# Minibinder design review: bacterial ribonuclease VapC

Target, VapC: MSKAIVDTNILIRLIVQDDDLKKRACEKLLEKAKRHEVILYVLPVTILEIVWIMEKYYRLDKKSIKGFVVALLNTPDLKVEMEDVFRSAIEVYAEKNIKFADAVIAYWGMDKGLTAIYTYDERDFKRIEGLEVRKP

Starting binder, 94 residues: GKNMSKKQKQIIIAAALFFQAQVPLGESEEEFYKEFKKFAKNNPAFKHMSDEEIDKLAKKLSKVFEENKDKLKGMSLFEIVDFIKKLVKKVILQ

Structure prediction before any mutation:
């Protein structure tokens, strides 16, 4: 069983493109994953890029972006690295007025046992429970 | 119609992304309708539609959402988006 990375443009083609040849090839790749012929990994940067695209290009609101990311995390054909971090981050992102990247930083740090952060972006990080915010 | 197809494609994609996002949230038909109108009024894909046109689209899409949400439960994200793009296309082009 092989292992591979799936990048942003594969996921975006599956969602938004109508190019039958390339999209069909991506669908066949997902079928291989469904049959356990390959394990497809989605790395953390790809999740950040997808959220950015949904925010800036498609102008989805935070609640809708939560719905989209939850669906992506629940996709059995994809192994999303640090899934629990992203589940926590997307909840806080949707419920509070903070940037997704800041939520990811906070929950990734706390997953590593890091409970203090040095930042000038105090407002966002103070909205996250369990994290001590410090200025230099 | 290729110019029309480009503008319609943007509307279909934006509507399909919104629609799919409501599936895991478990939104009711009424919540879908309200939230879609808010989304469309603030989204460039719909900038040439009147409030009345947006309202009619929201009503049609919310009914389609309610009628299909149990069927969508067993589908992957990508299967749902493809299915929804076809449904939204029918609604917009009729």
């Amino acid at each position: 069983m092989s292992k591979a990375i799936v990048d942003t443009n594969i996921l975006i083609r599956l969602i938004v493109q109508d190019d039958d040849l390339k999209k069909r090839a991506c669908e066949k790749l997902l079928e291989k994953a469904k049959r356990h012929e390959v394990i497809l990994y989605v790395l953390p940067v790809t999740i950040l890029e997808i959220v950015w695209i949904m925010e800036k290009y498609y102008r989805l609101d935070k609640k809708s972006i939560k719905g989209f990311v939850v669906a992506l995390l629940n996709t059995p054909d994809l192994k999303v690295e640090m899934e629990d971090v992203f589940r926590s981050a997307i909840e806080v992102y949707a419920e509070k007025n903070i940037k997704f990247a800041d939520a990811v930083i906070a929950y990734w740090g706390m997953d590593k046992g890091l409970t203090a952060i040095y930042t000038y972006d105090e407002r966002d990080f103070k909205r996250i429970e369990g994290l001590e915010v410090r200025k230099p | 119609g290729k110019n029309m197809s480009k503008k319609q494609k943007q509307i279909i994609i934006a509507a399909a992304l919104f629609f799919q996002a409501q599936v895991p949230l478990g939104e009711s038909e009424e919540e879908f309708y309200k939230e879609f109108k808010k989304f469309a009024k603030n989204n460039p894909a719909f900038k040439h539609m009147s409030d009345e046109e947006i309202d009619k689209l929201a009503k049609k899409l919310s009914k389609v959402f309610e009628e299909n949400k149990d069927k969508l439960k067993g589908m992957s994200l990508f299967e749902i988006v493809d299915f929804i793009k076809k449904l939204v296309k029918k609604v917009i082009l009729q």

The target site is a mostly helical, hydrophobic surface including L14, I15, V16, Y58, L60, F68 and L72, bordered by charged residues such as E27, D61 and K63. The binder approaches it mainly with helices 1 and 4. All structures and outcomes here are computed rather than measured, so every binding effect is a prediction.

## L77E/F78N

In helix 4, binder L77 rests against target F68, A71 and L72, and binder F78 against target L11, L14, I15, L30 and L78. When L77E/F78N is applied, binding is predicted to weaken sharply, and the start remains the running best. No reliable pose emerges. Burying polar groups in this hydrophobic patch is probably costly, though neither edit is tested alone.

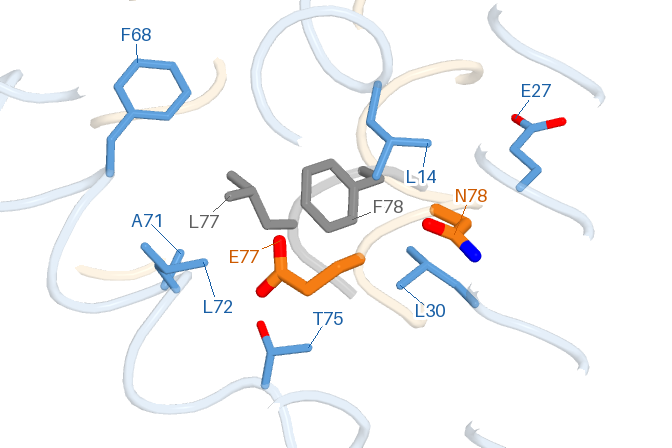
Binder L77E/F78N near target L14, L30, F68 and L72, with old side chains gray, new ones orange and target residues blue. Here and below, any dashes link polar atoms that lie close in one sampled model; a bond that most other predictions lack is treated as absent in the text.

## A21G/D82K

Binder A21, in helix 1, touches target S64. Binder D82, in helix 4, pairs with target K23 but sits near the like-charged target E27. Once A21G/D82K is in the sequence, predicted affinity is higher, and both edits carry forward. G21 only grazes the target, while K82 contacts target Q17 and forms a salt bridge with target E27. Turning repulsion into attraction plausibly helps, although glycine's share is unknown.

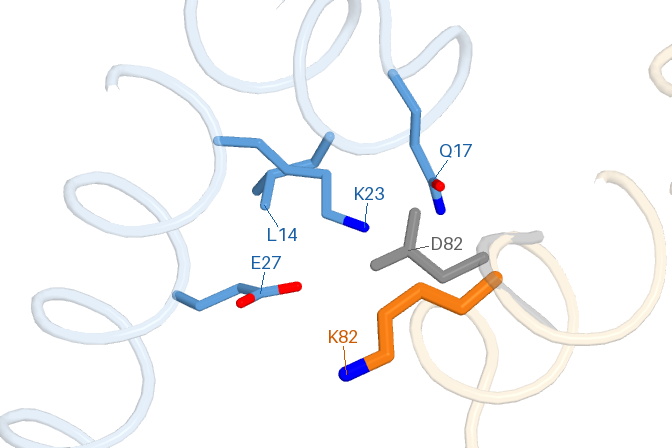
Binder D82K near target Q17, K23 and E27.

## F18E/G21P

Binder F18 and G21, in helix 1, lightly brush the surface around target S64. F18E/G21P is flagged for a large predicted affinity loss. The binder cannot be placed with confidence. Proline may distort the helix, and glutamate may repel target D61.

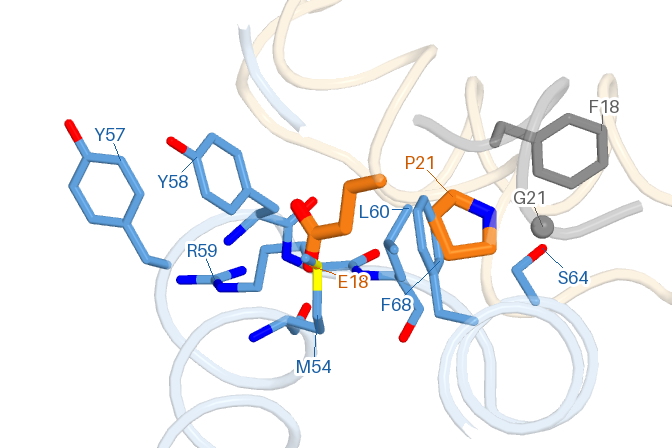
Binder F18E/G21P, overlaid on the earlier pose, near target L60, S64 and F68.

## L25E/V81S

Binder L25, in helix 1, lies against target K63 and K66, and binder V81, in helix 4, against target I15 and Q17. Following L25E/V81S, the modeled complex shows about the same binding, and neither edit is kept. E25 retains target K63 and S81 retains target I15. Both positions may tolerate polarity, or opposing effects may cancel.

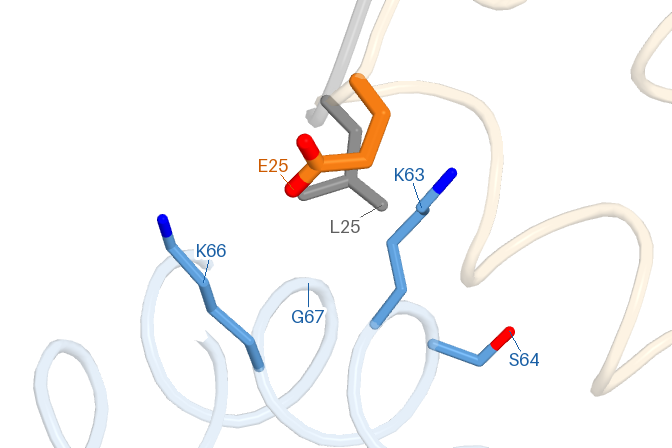
Binder L25E near target K63 and K66.

## E27F

Binder E27, in a loop, forms a salt bridge with target K63. Against the running best, the predicted binding outcome for E27F is a large loss. Phenylalanine hardly reaches the lysine, so the edit probably gives up a charge pair for little in return.

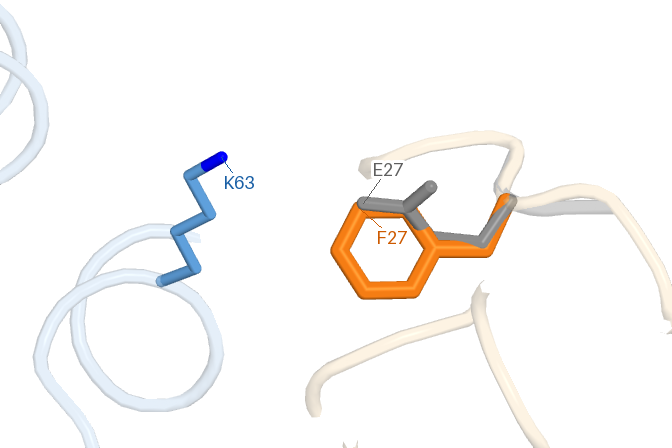
Binder E27F near target K63.

## L17E

Binder L17, in helix 1, nestles among target V16, Y58, L60 and F68. Predicted binding after L17E is far weaker. No dependable pose results, likely because a carboxylate must shed water to enter this pocket and finds no compensating charge.

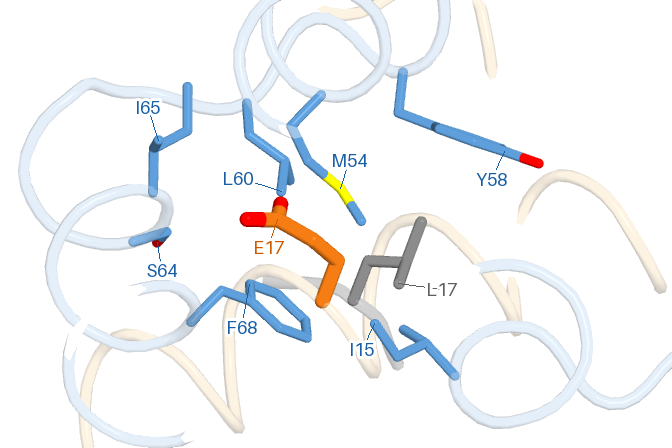
Binder L17E, overlaid on the earlier pose, near target Y58, L60 and F68.

## L17F

The same binder leucine, seated against target V16, Y58, L60 and F68, becomes aromatic. When L17F is applied, binding is expected to weaken greatly. F17 keeps those partners and adds target I15 and M54, so the contacts do not explain the loss. The ring may be too bulky to fit comfortably.

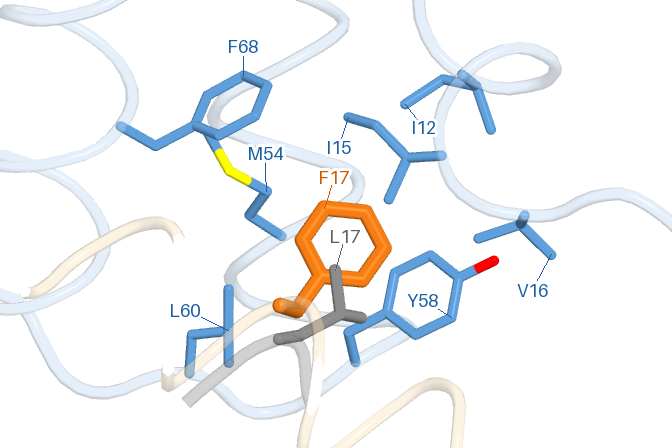
Binder L17F near target I15, M54, Y58 and F68.

## F18H

Binder F18 skims target L60, D61 and S64. Once F18H is in the sequence, computed affinity is lower. Histidine makes the same faint contacts, leaving the cause unclear.

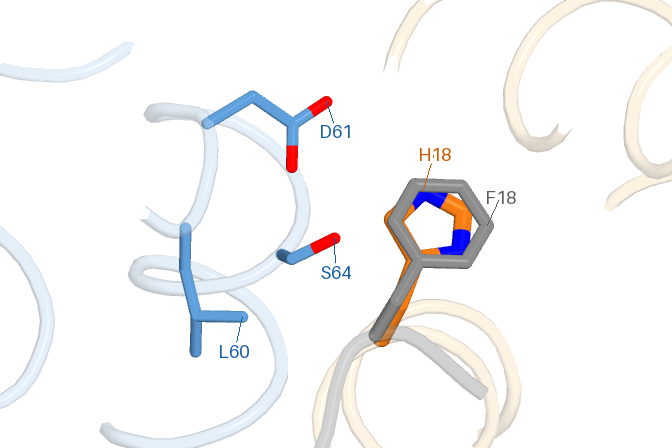
Binder F18H near target L60, D61 and S64.

## L25E/K82H

Binder L25 touches target K63 and K66, while binder K82 contacts target Q17 and pairs with target E27. The flag on L25E/K82H is a large predicted drop in affinity. E25 gains a salt bridge to target K66, but H82 loses both partners and merely grazes target K23. Since L25E also appears in a neutral design, suspicion falls on the shorter, mostly uncharged histidine.

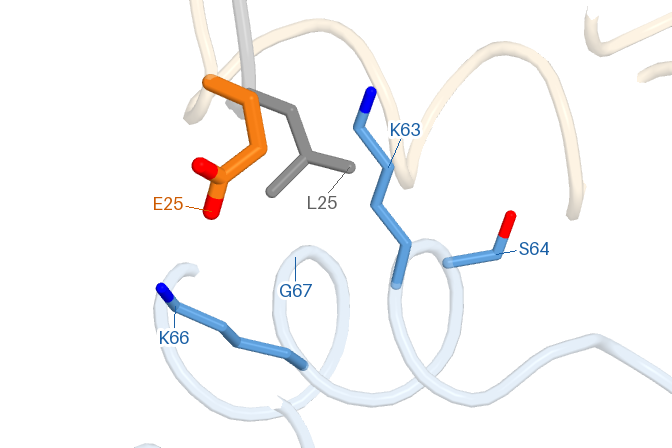
Binder L25E near target K63, S64 and K66.

## L25Q/V81A

Binder L25 meets target K63 and K66, and binder V81 meets target I15 and Q17. Following L25Q/V81A, the complex shows improved predicted binding, and both edits join the running best. Q25 hydrogen-bonds to the backbone of target K63, A81 keeps valine's partners, and binder F78 regains a starting contact with target I15. A polar edge residue and a smaller side chain may seat the binder better, but their contributions cannot be separated.

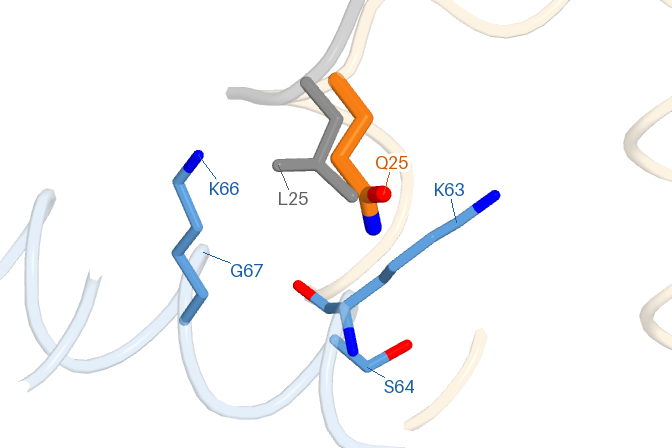
Binder L25Q near target K63, S64 and K66.

## K90E

Binder K90, in helix 4, has no lasting target contact. Compared with the running best, the predicted binding outcome for K90E is a gain, and the edit is kept. E90 makes no lasting contact either, and binder Q25 loses its bond to the target K63 backbone. Contacts do not account for the gain, which might reflect overall charge or interactions within the binder.

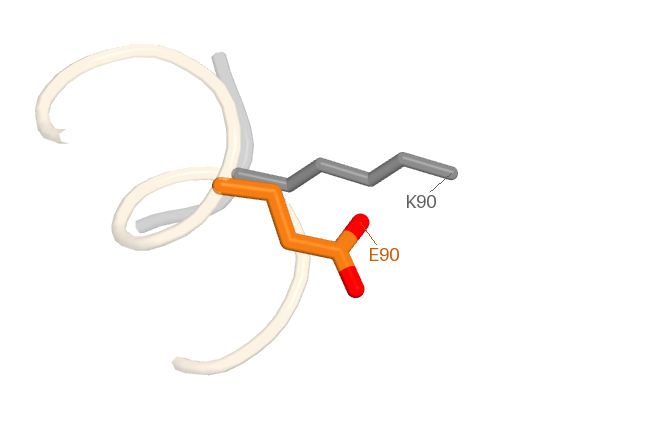
Binder K90E, with no target residue close enough to draw.

## N43H/K85R

Binder loop residue N43 hydrogen-bonds to the backbone of target Y58, and binder K85, in helix 4, to that of target V16 and Q17. Modeled binding after N43H/K85R is much weaker. The pose shifts: H43 bonds to target D61 and S64, while R85 bonds to the target L14 and I15 backbone and pairs with target E27. Binder L17 loses target V16, Y58 and L60, which probably outweighs the new polar contacts.

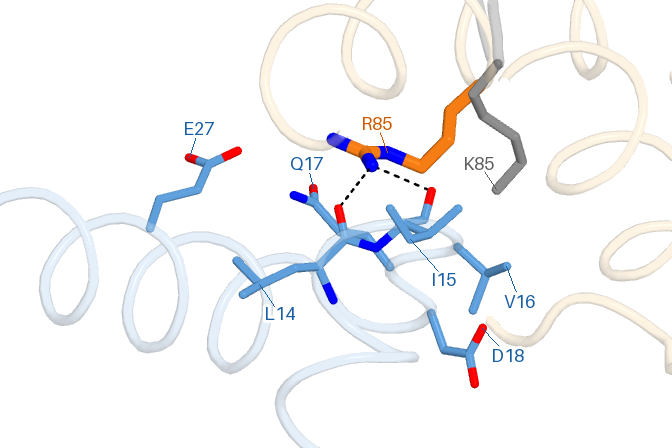
Binder K85R near target L14, I15 and E27.

## G1S/K85R

Binder G1, at the chain's start, has no stable target contact, while binder K85 holds the target V16 and Q17 backbone. When G1S/K85R is applied, binding is predicted to weaken sharply. S1 stays unengaged, R85 keeps only the Q17 bond of that pair, and binder Q20 loses its hydrogen bond to the target I15 backbone. Disturbed backbone bonding is a plausible cause.

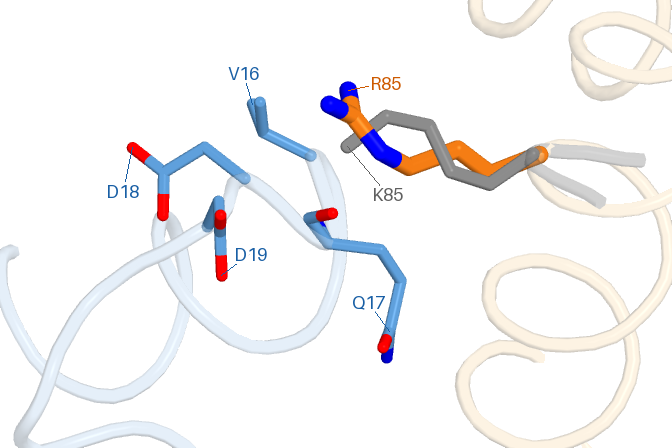
Binder K85R near target V16, Q17 and D18.

## G26I/K85R

Binder G26 sits in a loop without a steady target partner, and binder K85 bonds to target V16 and Q17. Once G26I/K85R is in the sequence, expected affinity is far lower. The pose is too uncertain to assign contacts. Isoleucine might strain the loop, on top of any cost from arginine.

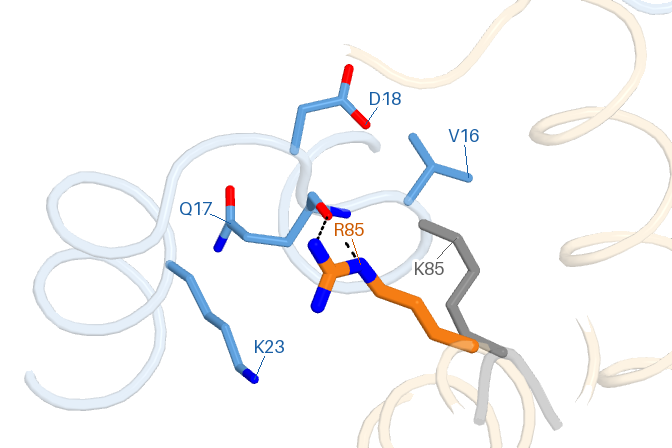
Binder K85R near target V16, Q17 and K23.

## K85R

Here binder K85, with its bonds to the target V16 and Q17 backbone, changes alone. K85R is flagged for a large predicted affinity loss. The V16 bond disappears, as does the bond from binder Q20 to target I15. Arginine preserves the charge, but its broad, flat tip probably fits this backbone less well than lysine's compact amine. This edit could suffice to explain the preceding three losses.

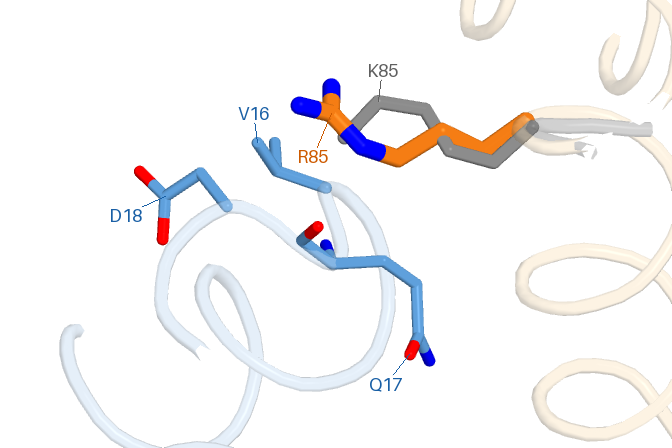
Binder K85R near target V16, Q17 and D18.

## A14I/K85R

Binder A14, in helix 1, has no persistent target contact, while binder K85 engages target V16 and Q17. Following A14I/K85R, the modeled complex shows severely impaired binding. I14 reaches target L60, R85 moves its backbone bonds to target L14 and I15, and the pose shifts. Binder L17 again loses target V16, Y58 and L60, a cost the added contacts apparently cannot offset.

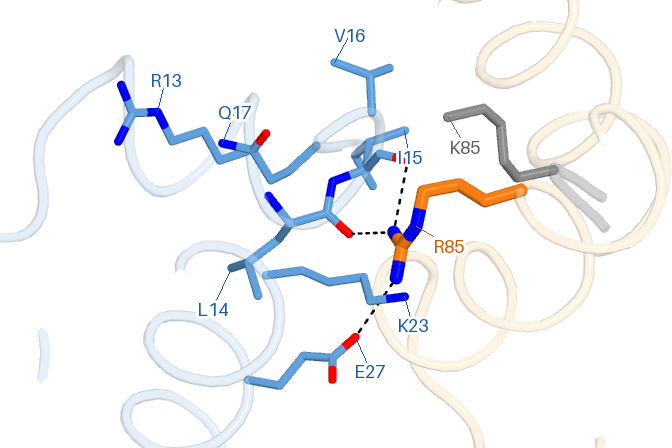
Binder K85R near target L14, I15, K23 and E27.

## S76Y

Binder S76, in the loop before helix 4, has no regular target partner. Relative to the running best, the predicted binding outcome for S76Y is a loss. Y76 touches target P76 and binder F78 adds target T75, neither of which explains the decline. Serine may be useful for capping the helix.

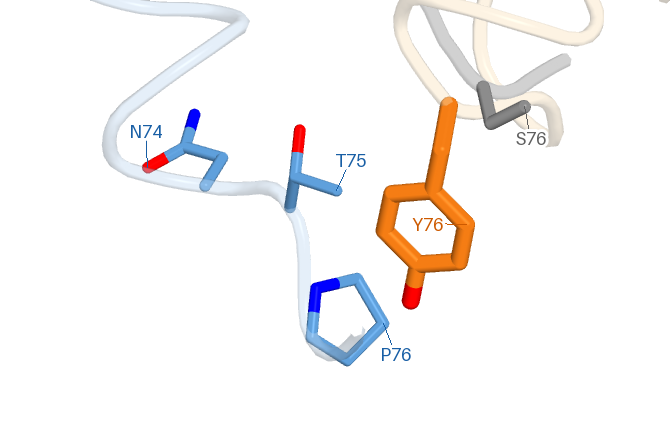
Binder S76Y near target N74, T75 and P76.

## F39L

Binder F39, in helix 2, leans on target L60. Computed binding after F39L is far weaker. Leucine keeps that contact, but the pose shifts, separating binder L17 from target V16 and binder Q20 and F78 from target I15. The aromatic ring may brace the wider interface.

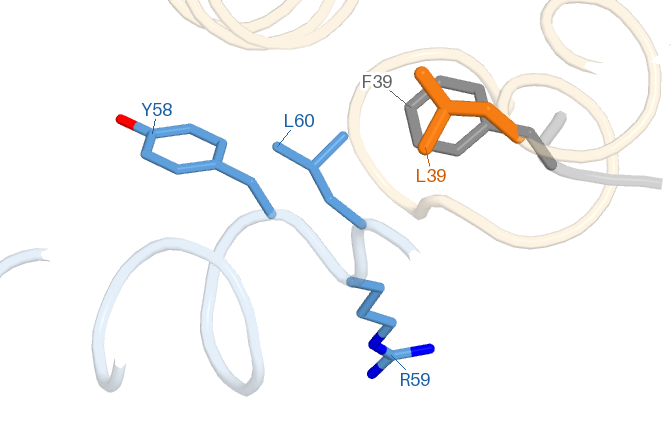
Binder F39L near target Y58, R59 and L60.

## Q25F/A81V

Binder Q25 touches target K63 and hydrogen-bonds to target S64, while binder A81 touches target I15. When Q25F/A81V is applied, binding is predicted to weaken greatly. F25 lies across target K63, K66 and G67 without the hydrogen bond, V81 adds target Q17, and binder Q20 and F78 lose target I15. Extra bulk at either position may unseat these neighbors.

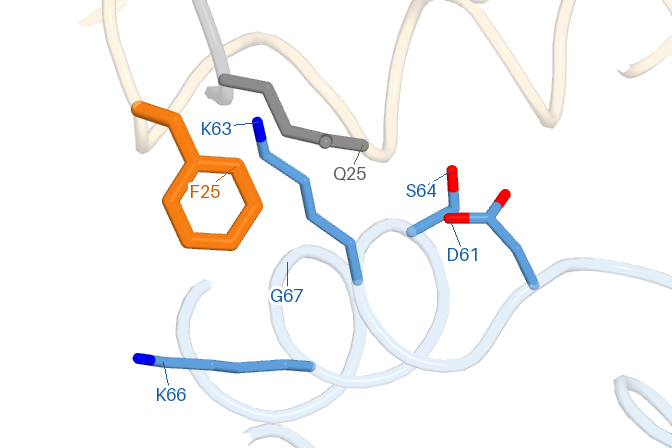
Binder Q25F near target K63, S64, K66 and G67.

## A21G/L25Q/V81A/D82K/K90E

The overall best design carries these five edits. It has a confidently modeled interface and is predicted to bind far better than the start.

Final binder: GKNMSKKQKQIIIAAALFFQGQVPQGESEEEFYKEFKKFAKNNPAFKHMSDEEIDKLAKKLSKVFEENKDKLKGMSLFEIAKFIKKLVKEVILQ

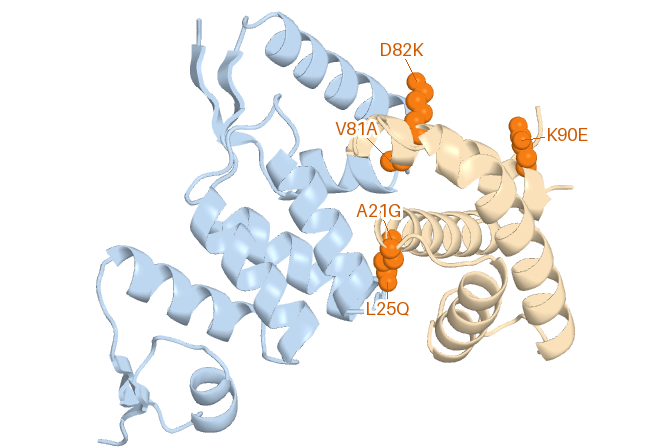
The whole final complex, with the target pale blue, the binder pale orange and side chains that differ from the start as orange spheres.

The predictions favor a well-fitted hydrophobic center: binder L17 among target V16, Y58, L60 and F68, binder F39 on target L60, and binder L77 and F78 over the patch around target I15. Shape appears to matter, since leucine beats phenylalanine at 17 and the reverse holds at 39.

Around that center, they favor binder K85 against the target V16 and Q17 backbone, and binder E27 near target K63, although that salt bridge is absent from the final model. Lysine at binder 82, facing target E27, glutamine at 25 and small residues at 21 and 81 are supported only through paired edits. Binder F18 and E90 are preferred for reasons the contacts leave open.

On the binder, the predictions argue against charged or polar groups in the hydrophobic center, arginine at 85, aromatics at 27 or 76 and, less certainly, proline at 21. Added contacts alone are a poor guide, especially when they displace those made by binder L17, Q20 and F78.